# A nanobody against a T9SS type A sorting domain

The binder covers a patch of β-strands and neighboring loops on a T9SS type A sorting domain-containing protein from Bacteroidota, a surface that mixes aliphatic, polar and charged side chains.

Target sequence: MFAKTKTTTFIDNLTVEVDDIVPSPLHVVLLSEDGKICCKTQKLISTASTSFCIEGLSELPYGVYTLQCIQGDEMVECKAVKRV

Starting nanobody: QVQLVESGGGSVQAGGSLRLSCAASGNISSVSVWGWFRQGPGKEREGVASIIRLLGIPYYTDSVKGRFTISQDNAKNTIYLQMNSLKPEDTAMYFCAGRRASGSFRLLGVDYDYWGRGTQVTVSS

Computed backbone of the complex, before any changes:
Amino acid sequence: MFAKTKTTTFIDNLTVEVDDIVPSPLHVVLLSEDGKICCKTQKLISTASTSFCIEGLSELPYGVYTLQCIQGDEMVECKAVKRV
Amino acid sequence: QVQLVESGGGSVQAGGSLRLSCAASGNISSVSVWGWFRQGPGKEREGVASIIRLLGIPYYTDSVKGRFTISQDNAKNTIYLQMNSLKPEDTAMYFCAGRRASGSFRLLGVDYDYWGRGTQVTVSS
Repeated sequence: MFAKTKTTTFIDNLTVEVDDIVPSPLHVVLLSEDGKICCKTQKLISTASTSFCIEGLSELPYGVYTLQCIQGDEMVECKAVKRV
Repeated sequence: QVQLVESGGGSVQAGGSLRLSCAASGNISSVSVWGWFRQGPGKEREGVASIIRLLGIPYYTDSVKGRFTISQDNAKNTIYLQMNSLKPEDTAMYFCAGRRASGSFRLLGVDYDYWGRGTQVTVSS
């Protein structure tokens, strides 16, 4: 799994850990339970292991979210829970 | 459960075109990625094209890039494969497949969860 969330719950931000350096950009999408895009970002990963923070999530409703990470021809999905 | 039904296969001469359709029914919201695979005579099944359902981002195997186009119509729960400039090596049984969101996987790898029965494409020289 080339990317994952640091924790399974969040309030205001969600930290993503990335295990590989590849020449392809990392696409990150946060989806609500009904499949709406809540956040979409693109990062270039320049080190063998790194993390970054998705911020601005304080106004999202309480519930279950899906993080999609796409890099090159690979995709990973993780669940995360917005808590109060 | 998701059911996938392919159509649009047939016979065509080299240089011709065909358009495949795959209609999905059931719990389509569980499908993260869907696309087209093929298995030629004496060959293993291989990924041809896939599309990330919610983002609309397509991926193609090198041998079809520039000739094949995957698209989706979410109102009809259908994906298409427009195949242009067909070659005899494109002859295969073409399968529609869908993948649930679970862990990591390759977008053109054969580790998909739902499979159609296939539609035959035959390209004569």

Every structure and every gain or loss of binding here is a computational prediction, not an observation. Numbering is sequential along each chain, without an antibody scheme. Each round alters the incumbent, the best design so far.

## Round 1

L54S/I57L, in CDR2, is computed to be strongly favorable and gives the new incumbent. The starting nanobody cannot be placed reliably on the target, but this one can. Binder Ser54 rests on target Leu31 and hydrogen-bonds to Gln68, while binder Leu57 lies against target His27. A small hydroxyl plausibly suits this partly polar spot, though either change could be responsible.

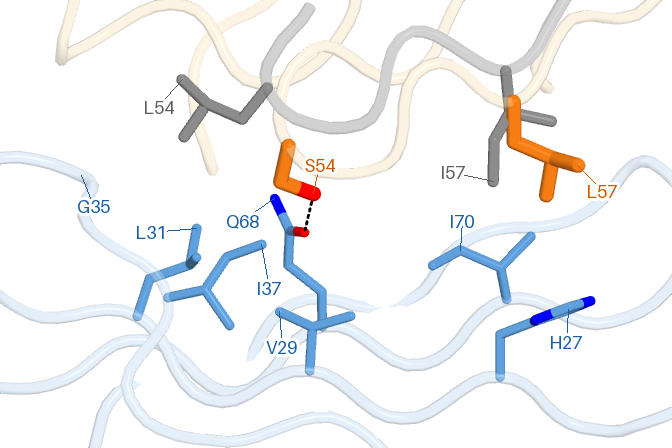
L54S/I57L near target His27, Leu31 and Gln68, with old side chains gray, new ones orange and target residues blue. Throughout, dashed lines are the polar contacts of just the one model drawn; some don't hold up in repeat predictions, and the text doesn't count them.

## Round 2

S32R/G103T/L107F is computed to be unfavorable. Binder Arg32 turns a hydrogen bond with target Glu77 into a salt bridge, and binder Phe107 adds contact with target Ile70 and Glu74. However, binder position 103 loses its main-chain hydrogen bond to target Glu77, and binder Ser54 leaves target Leu31. These losses may outweigh the gains.

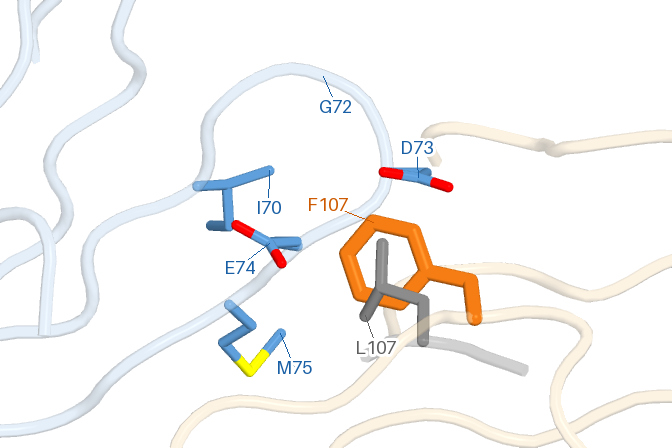
L107F beside target Ile70, Asp73, Glu74 and Met75.

## Round 3

F105N/L107I is computed to be neutral, so the incumbent stays. Both binder positions keep their main-chain hydrogen bonds, to target Met75 and Asp73 respectively, but stop packing against Met75. The backbone pairing seems to matter more than the aromatic ring.

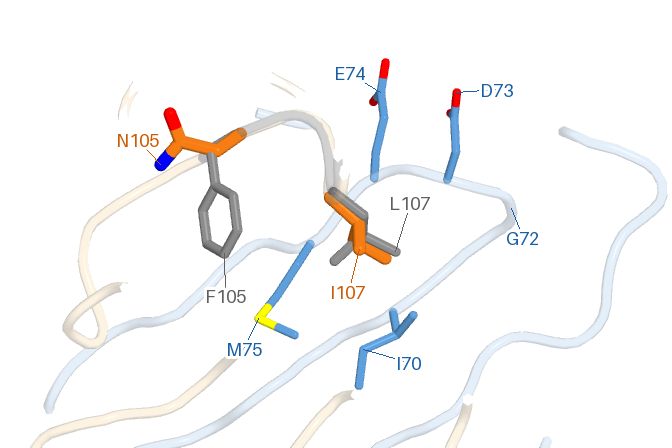
F105N/L107I with target Asp73, Glu74 and Met75.

## Round 4

The pair Y59S/G103R is computed to be unfavorable. Binder Tyr59 lies against target Asp73, a contact the shorter serine cannot hold. Binder Arg103 only grazes target Met75 and Val76, and lacks glycine's backbone bond to Glu77. Either loss could account for the result.

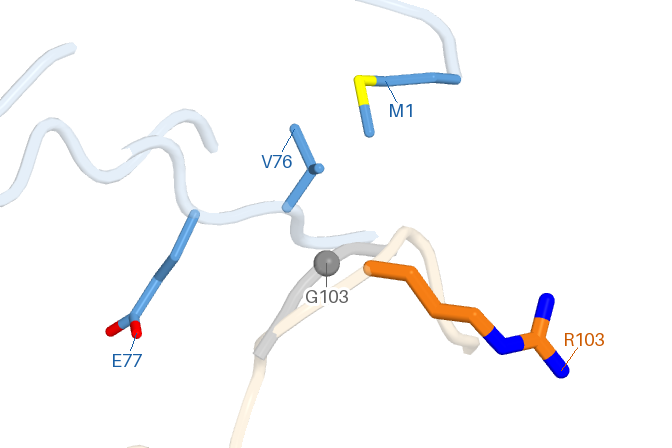
G103R near target Met1, Val76 and Glu77.

## Round 5

G103F/S104I is computed to be unfavorable as well. Binder position 103 again loses its backbone bond to target Glu77. Binder Ile104 trades serine's hydrogen bond to target Glu74 for packing against Phe2, Glu74 and Val76, and binder Tyr59 leaves target Asp73. Added hydrophobic contact appears a poor substitute for these hydrogen bonds.

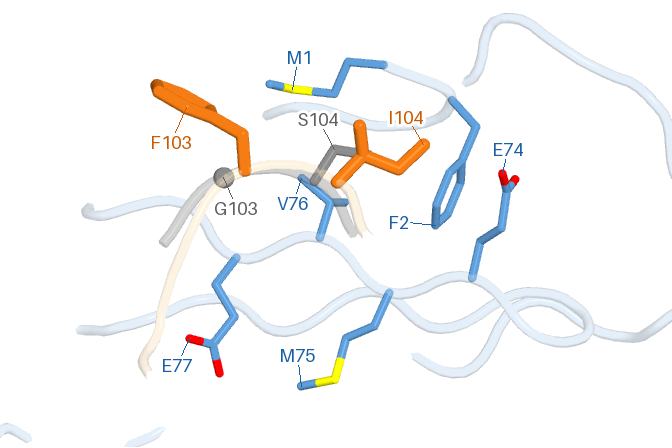
G103F/S104I with target Phe2 and Glu74 through Glu77.

## Round 6

With I52F/S54R/F105H, the outcome is computed to be strongly unfavorable, and no reliable binding mode remains. In the incumbent, binder Ile52 sits on target Ile70 and Met75, and binder Ser54 on target Leu31. Larger side chains may not fit there, although the histidine could also contribute.

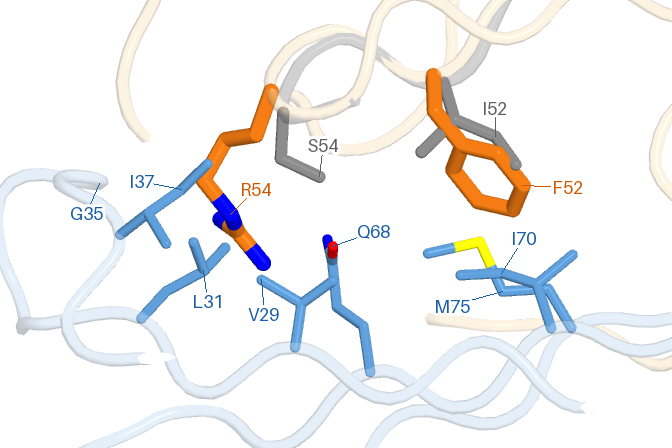
I52F/S54R laid onto the earlier design's pose, near target Leu31, Gln68, Ile70 and Met75.

## Round 7

S32G/S104G/R106D is computed to be highly unfavorable. The glycines remove the binder's serine hydrogen bonds to target Glu77 and Glu74. Where binder Arg106 forms a salt bridge with target Asp73, aspartate brings two negative charges together, so repulsion probably compounds the loss.

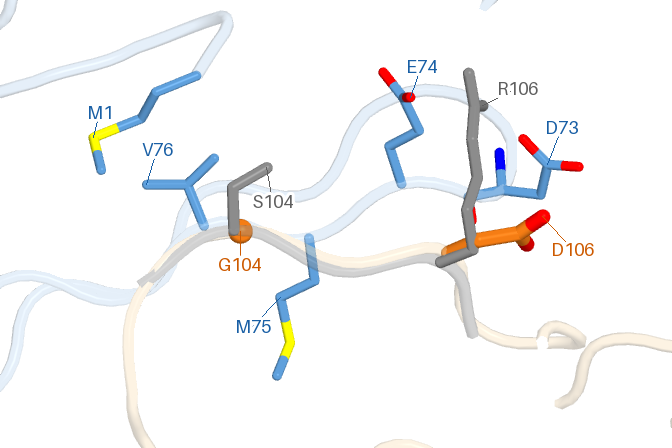
S104G/R106D beside target Asp73, Glu74 and Met75.

## Round 8

S104T/R106S is computed to be unfavorable. Binder Thr104 touches target Phe2 and Val76 but lacks the hydrogen bond to Glu74, despite retaining a hydroxyl. Binder Ser106 cannot replace the salt bridge to target Asp73. This acidic stretch appears to need well-placed polar partners.

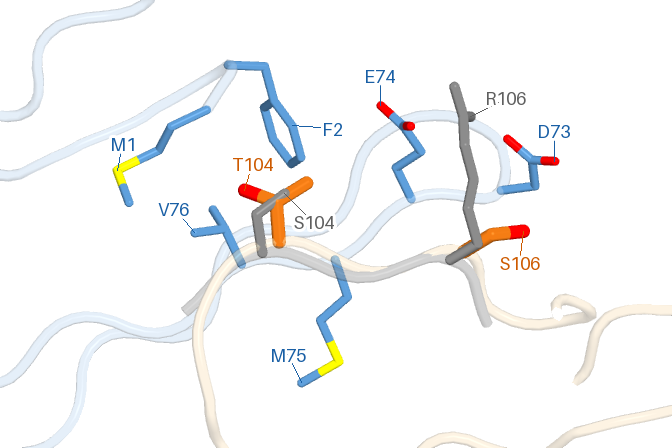
S104T/R106S with target Phe2, Asp73, Glu74 and Val76.

## Round 9

A101V/G103N/F105A, all in CDR3, is computed to be favorable and joins L54S/I57L in the incumbent. Binder Asn103 and Ala105 preserve the main-chain bonds to target Glu77 and Met75, though the ring's packing is gone. Binder Val101 stays against target Glu77 without alanine's backbone hydrogen bond, and binder Arg106 gains packing on target Glu74. These contacts do not clearly explain the improvement.

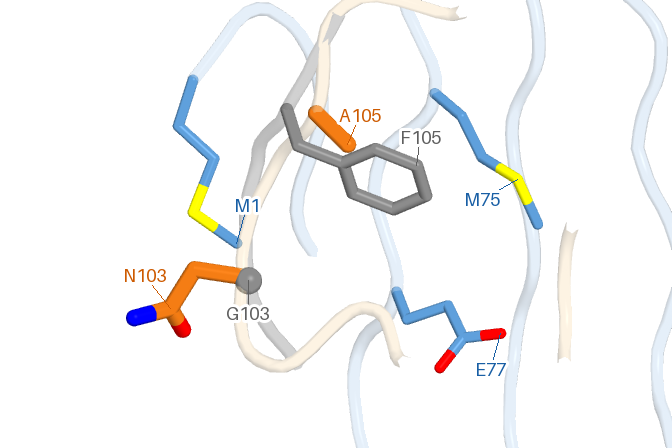
G103N/F105A near target Met1, Met75 and Glu77.

## Round 10

L57H/L107S is computed to be strongly unfavorable. Binder His57 still meets target His27. Binder Ser107 keeps the backbone bond to target Asp73 and even adds a hydrogen bond, but gives up leucine's packing on Asp73 and Met75. Losing nonpolar surface at one or both positions is the likely cost.

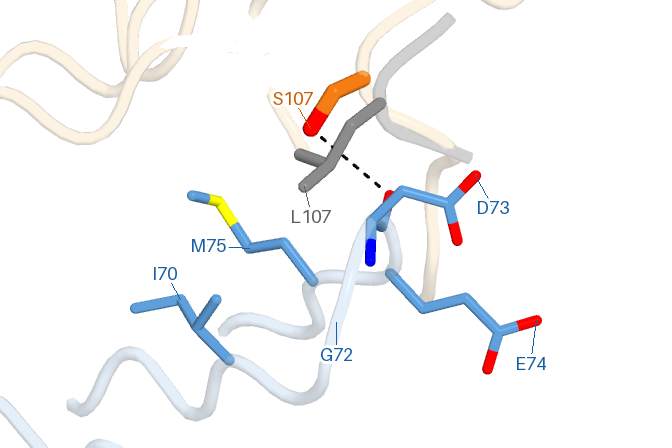
L107S beside target Ile70, Asp73 and Met75.

## Round 11

The combination I52W/S54Q/V101K is computed to be highly unfavorable, leaving no dependable placement on the target. As in round 6, binder positions 52 and 54 both grow, which suggests crowding against the target strands. The lysine's part cannot be separated out.

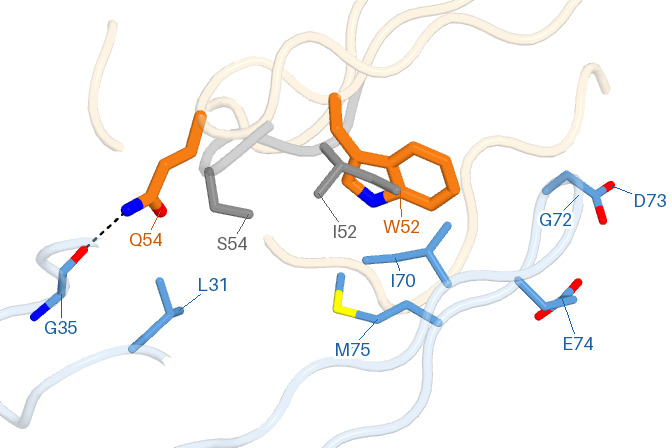
I52W/S54Q near target Leu31, Ile70 and Met75.

## Round 12

N103L/R106N is computed to be unfavorable. Binder Leu103 keeps the backbone bond to target Glu77 and touches Met1, so bulk alone need not break that bond. In this incumbent, binder Arg106 forms salt bridges with target Asp73 and Glu74, whereas asparagine offers only hydrogen bonds. The missing charge is a plausible cause.

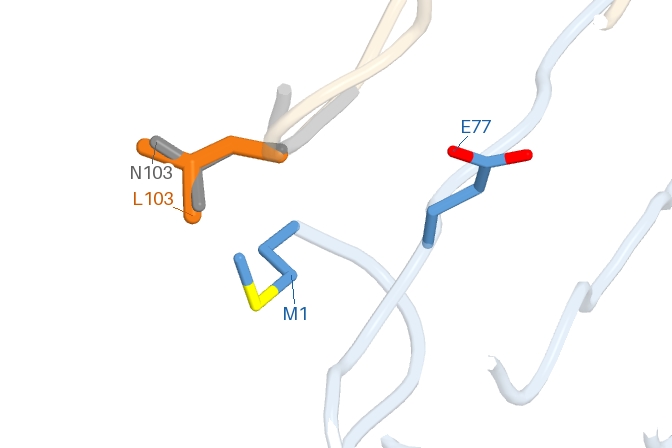
N103L with target Met1 and Glu77.

## Round 13

For S32E/L57V, the effect is computed to be strongly unfavorable. Binder Glu32 puts a carboxylate beside target Glu77 in place of serine's hydrogen bond, and the shorter binder Val57 loses hold of target His27. Repulsion and lost packing may both contribute.

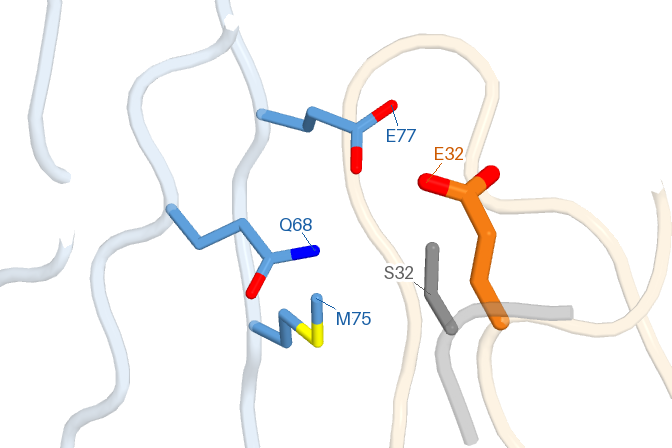
S32E near target Gln68, Met75 and Glu77.

## Round 14

S102V/L107I is computed to make little difference and is not kept. Binder position 102 goes from brushing target Glu77 to having no stable partner. Binder Ile107 retains the backbone bond and packing with target Asp73 but leaves Met75. As in round 3, isoleucine seems an acceptable stand-in for leucine.

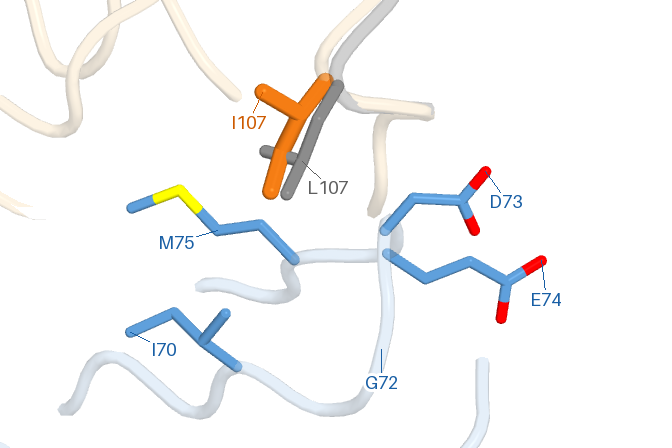
L107I beside target Asp73, Glu74 and Met75.

## Round 15

I52V/R53W is computed to be favorable and is carried into the incumbent. Binder Val52 covers target Ile70 and Met75 as isoleucine does, while neither arginine nor tryptophan at binder position 53 makes a lasting target contact. Binder Leu57, Tyr59 and Val101 gain packing on target Ile70, Gly72 and Met75, respectively. The loops may settle closer, but neither change can be credited alone.

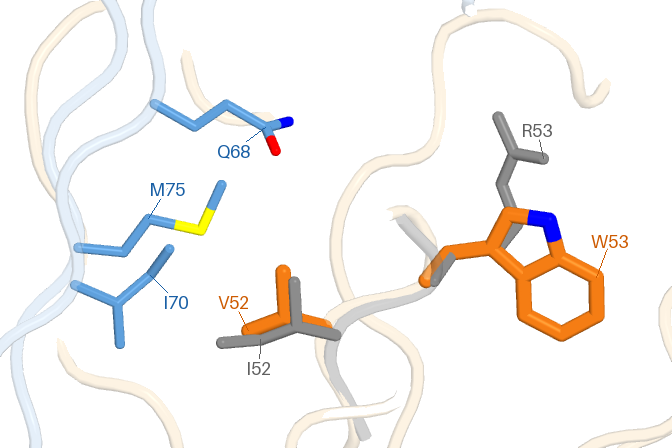
I52V/R53W with target Gln68, Ile70 and Met75.

## Round 16

L57T/N103G is computed to be unfavorable. Binder Thr57 loses leucine's contacts with target His27 and Ile70, and binder Val52 also leaves Ile70. Binder Gly103 keeps the backbone bond to target Glu77 but no longer touches Met1. Thinner packing probably explains the decline.

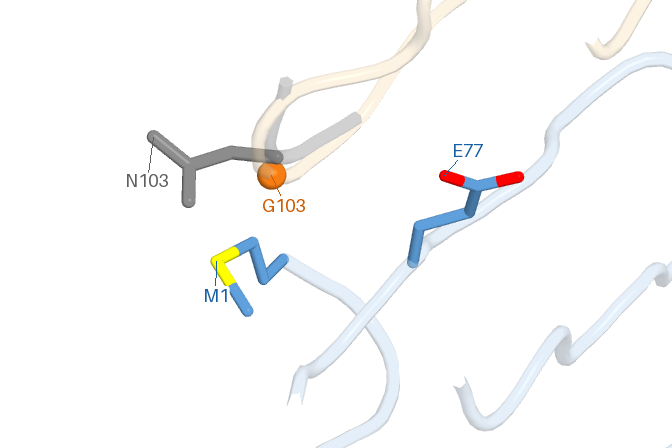
N103G near target Met1 and Glu77.

## What this target wants

The best design comes from round 15 and carries I52V/R53W/L54S/I57L/A101V/G103N/F105A. Relative to the start, it is computed to be strongly favorable, with a confidently predicted interface.

Final sequence: QVQLVESGGGSVQAGGSLRLSCAASGNISSVSVWGWFRQGPGKEREGVASIVWSLGLPYYTDSVKGRFTISQDNAKNTIYLQMNSLKPEDTAMYFCAGRRVSNSARLLGVDYDYWGRGTQVTVSS

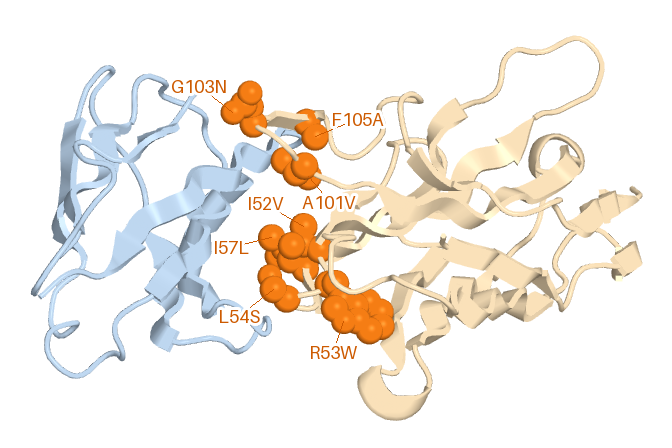
The whole final complex, with the target pale blue, the binder pale orange and side chains that differ from the start as orange spheres.

The predictions favor a CDR3 that pairs with the target backbone, binder positions 103, 105 and 107 bonding to target Glu77, Met75 and Asp73. Alanine suffices at 105, and leucine or isoleucine suits 107. Glycine, asparagine and leucine at 103 keep the pairing, while the variants with threonine, arginine or phenylalanine lose it.

Around the target's Asp73, Glu74 and Glu77, the predictions favor arginine at binder position 106 and serines at 32 and 104. Over the target's His27, Leu31, Gln68, Ile70 and Met75, they favor a compact CDR2, with a modest aliphatic residue at 52, serine at 54 and leucine at 57. Binder Tyr59 covers the adjoining target loop, and binder Val101 adds packing on target Met75 and Glu77.

The predicted liabilities in the binder are acids at 32 or 106, added bulk at 52 and 54, shorter or polar residues at 57, serine at 107, and extra contact bought at the expense of backbone pairing. Because every round combines changes, each single-position preference remains an inference.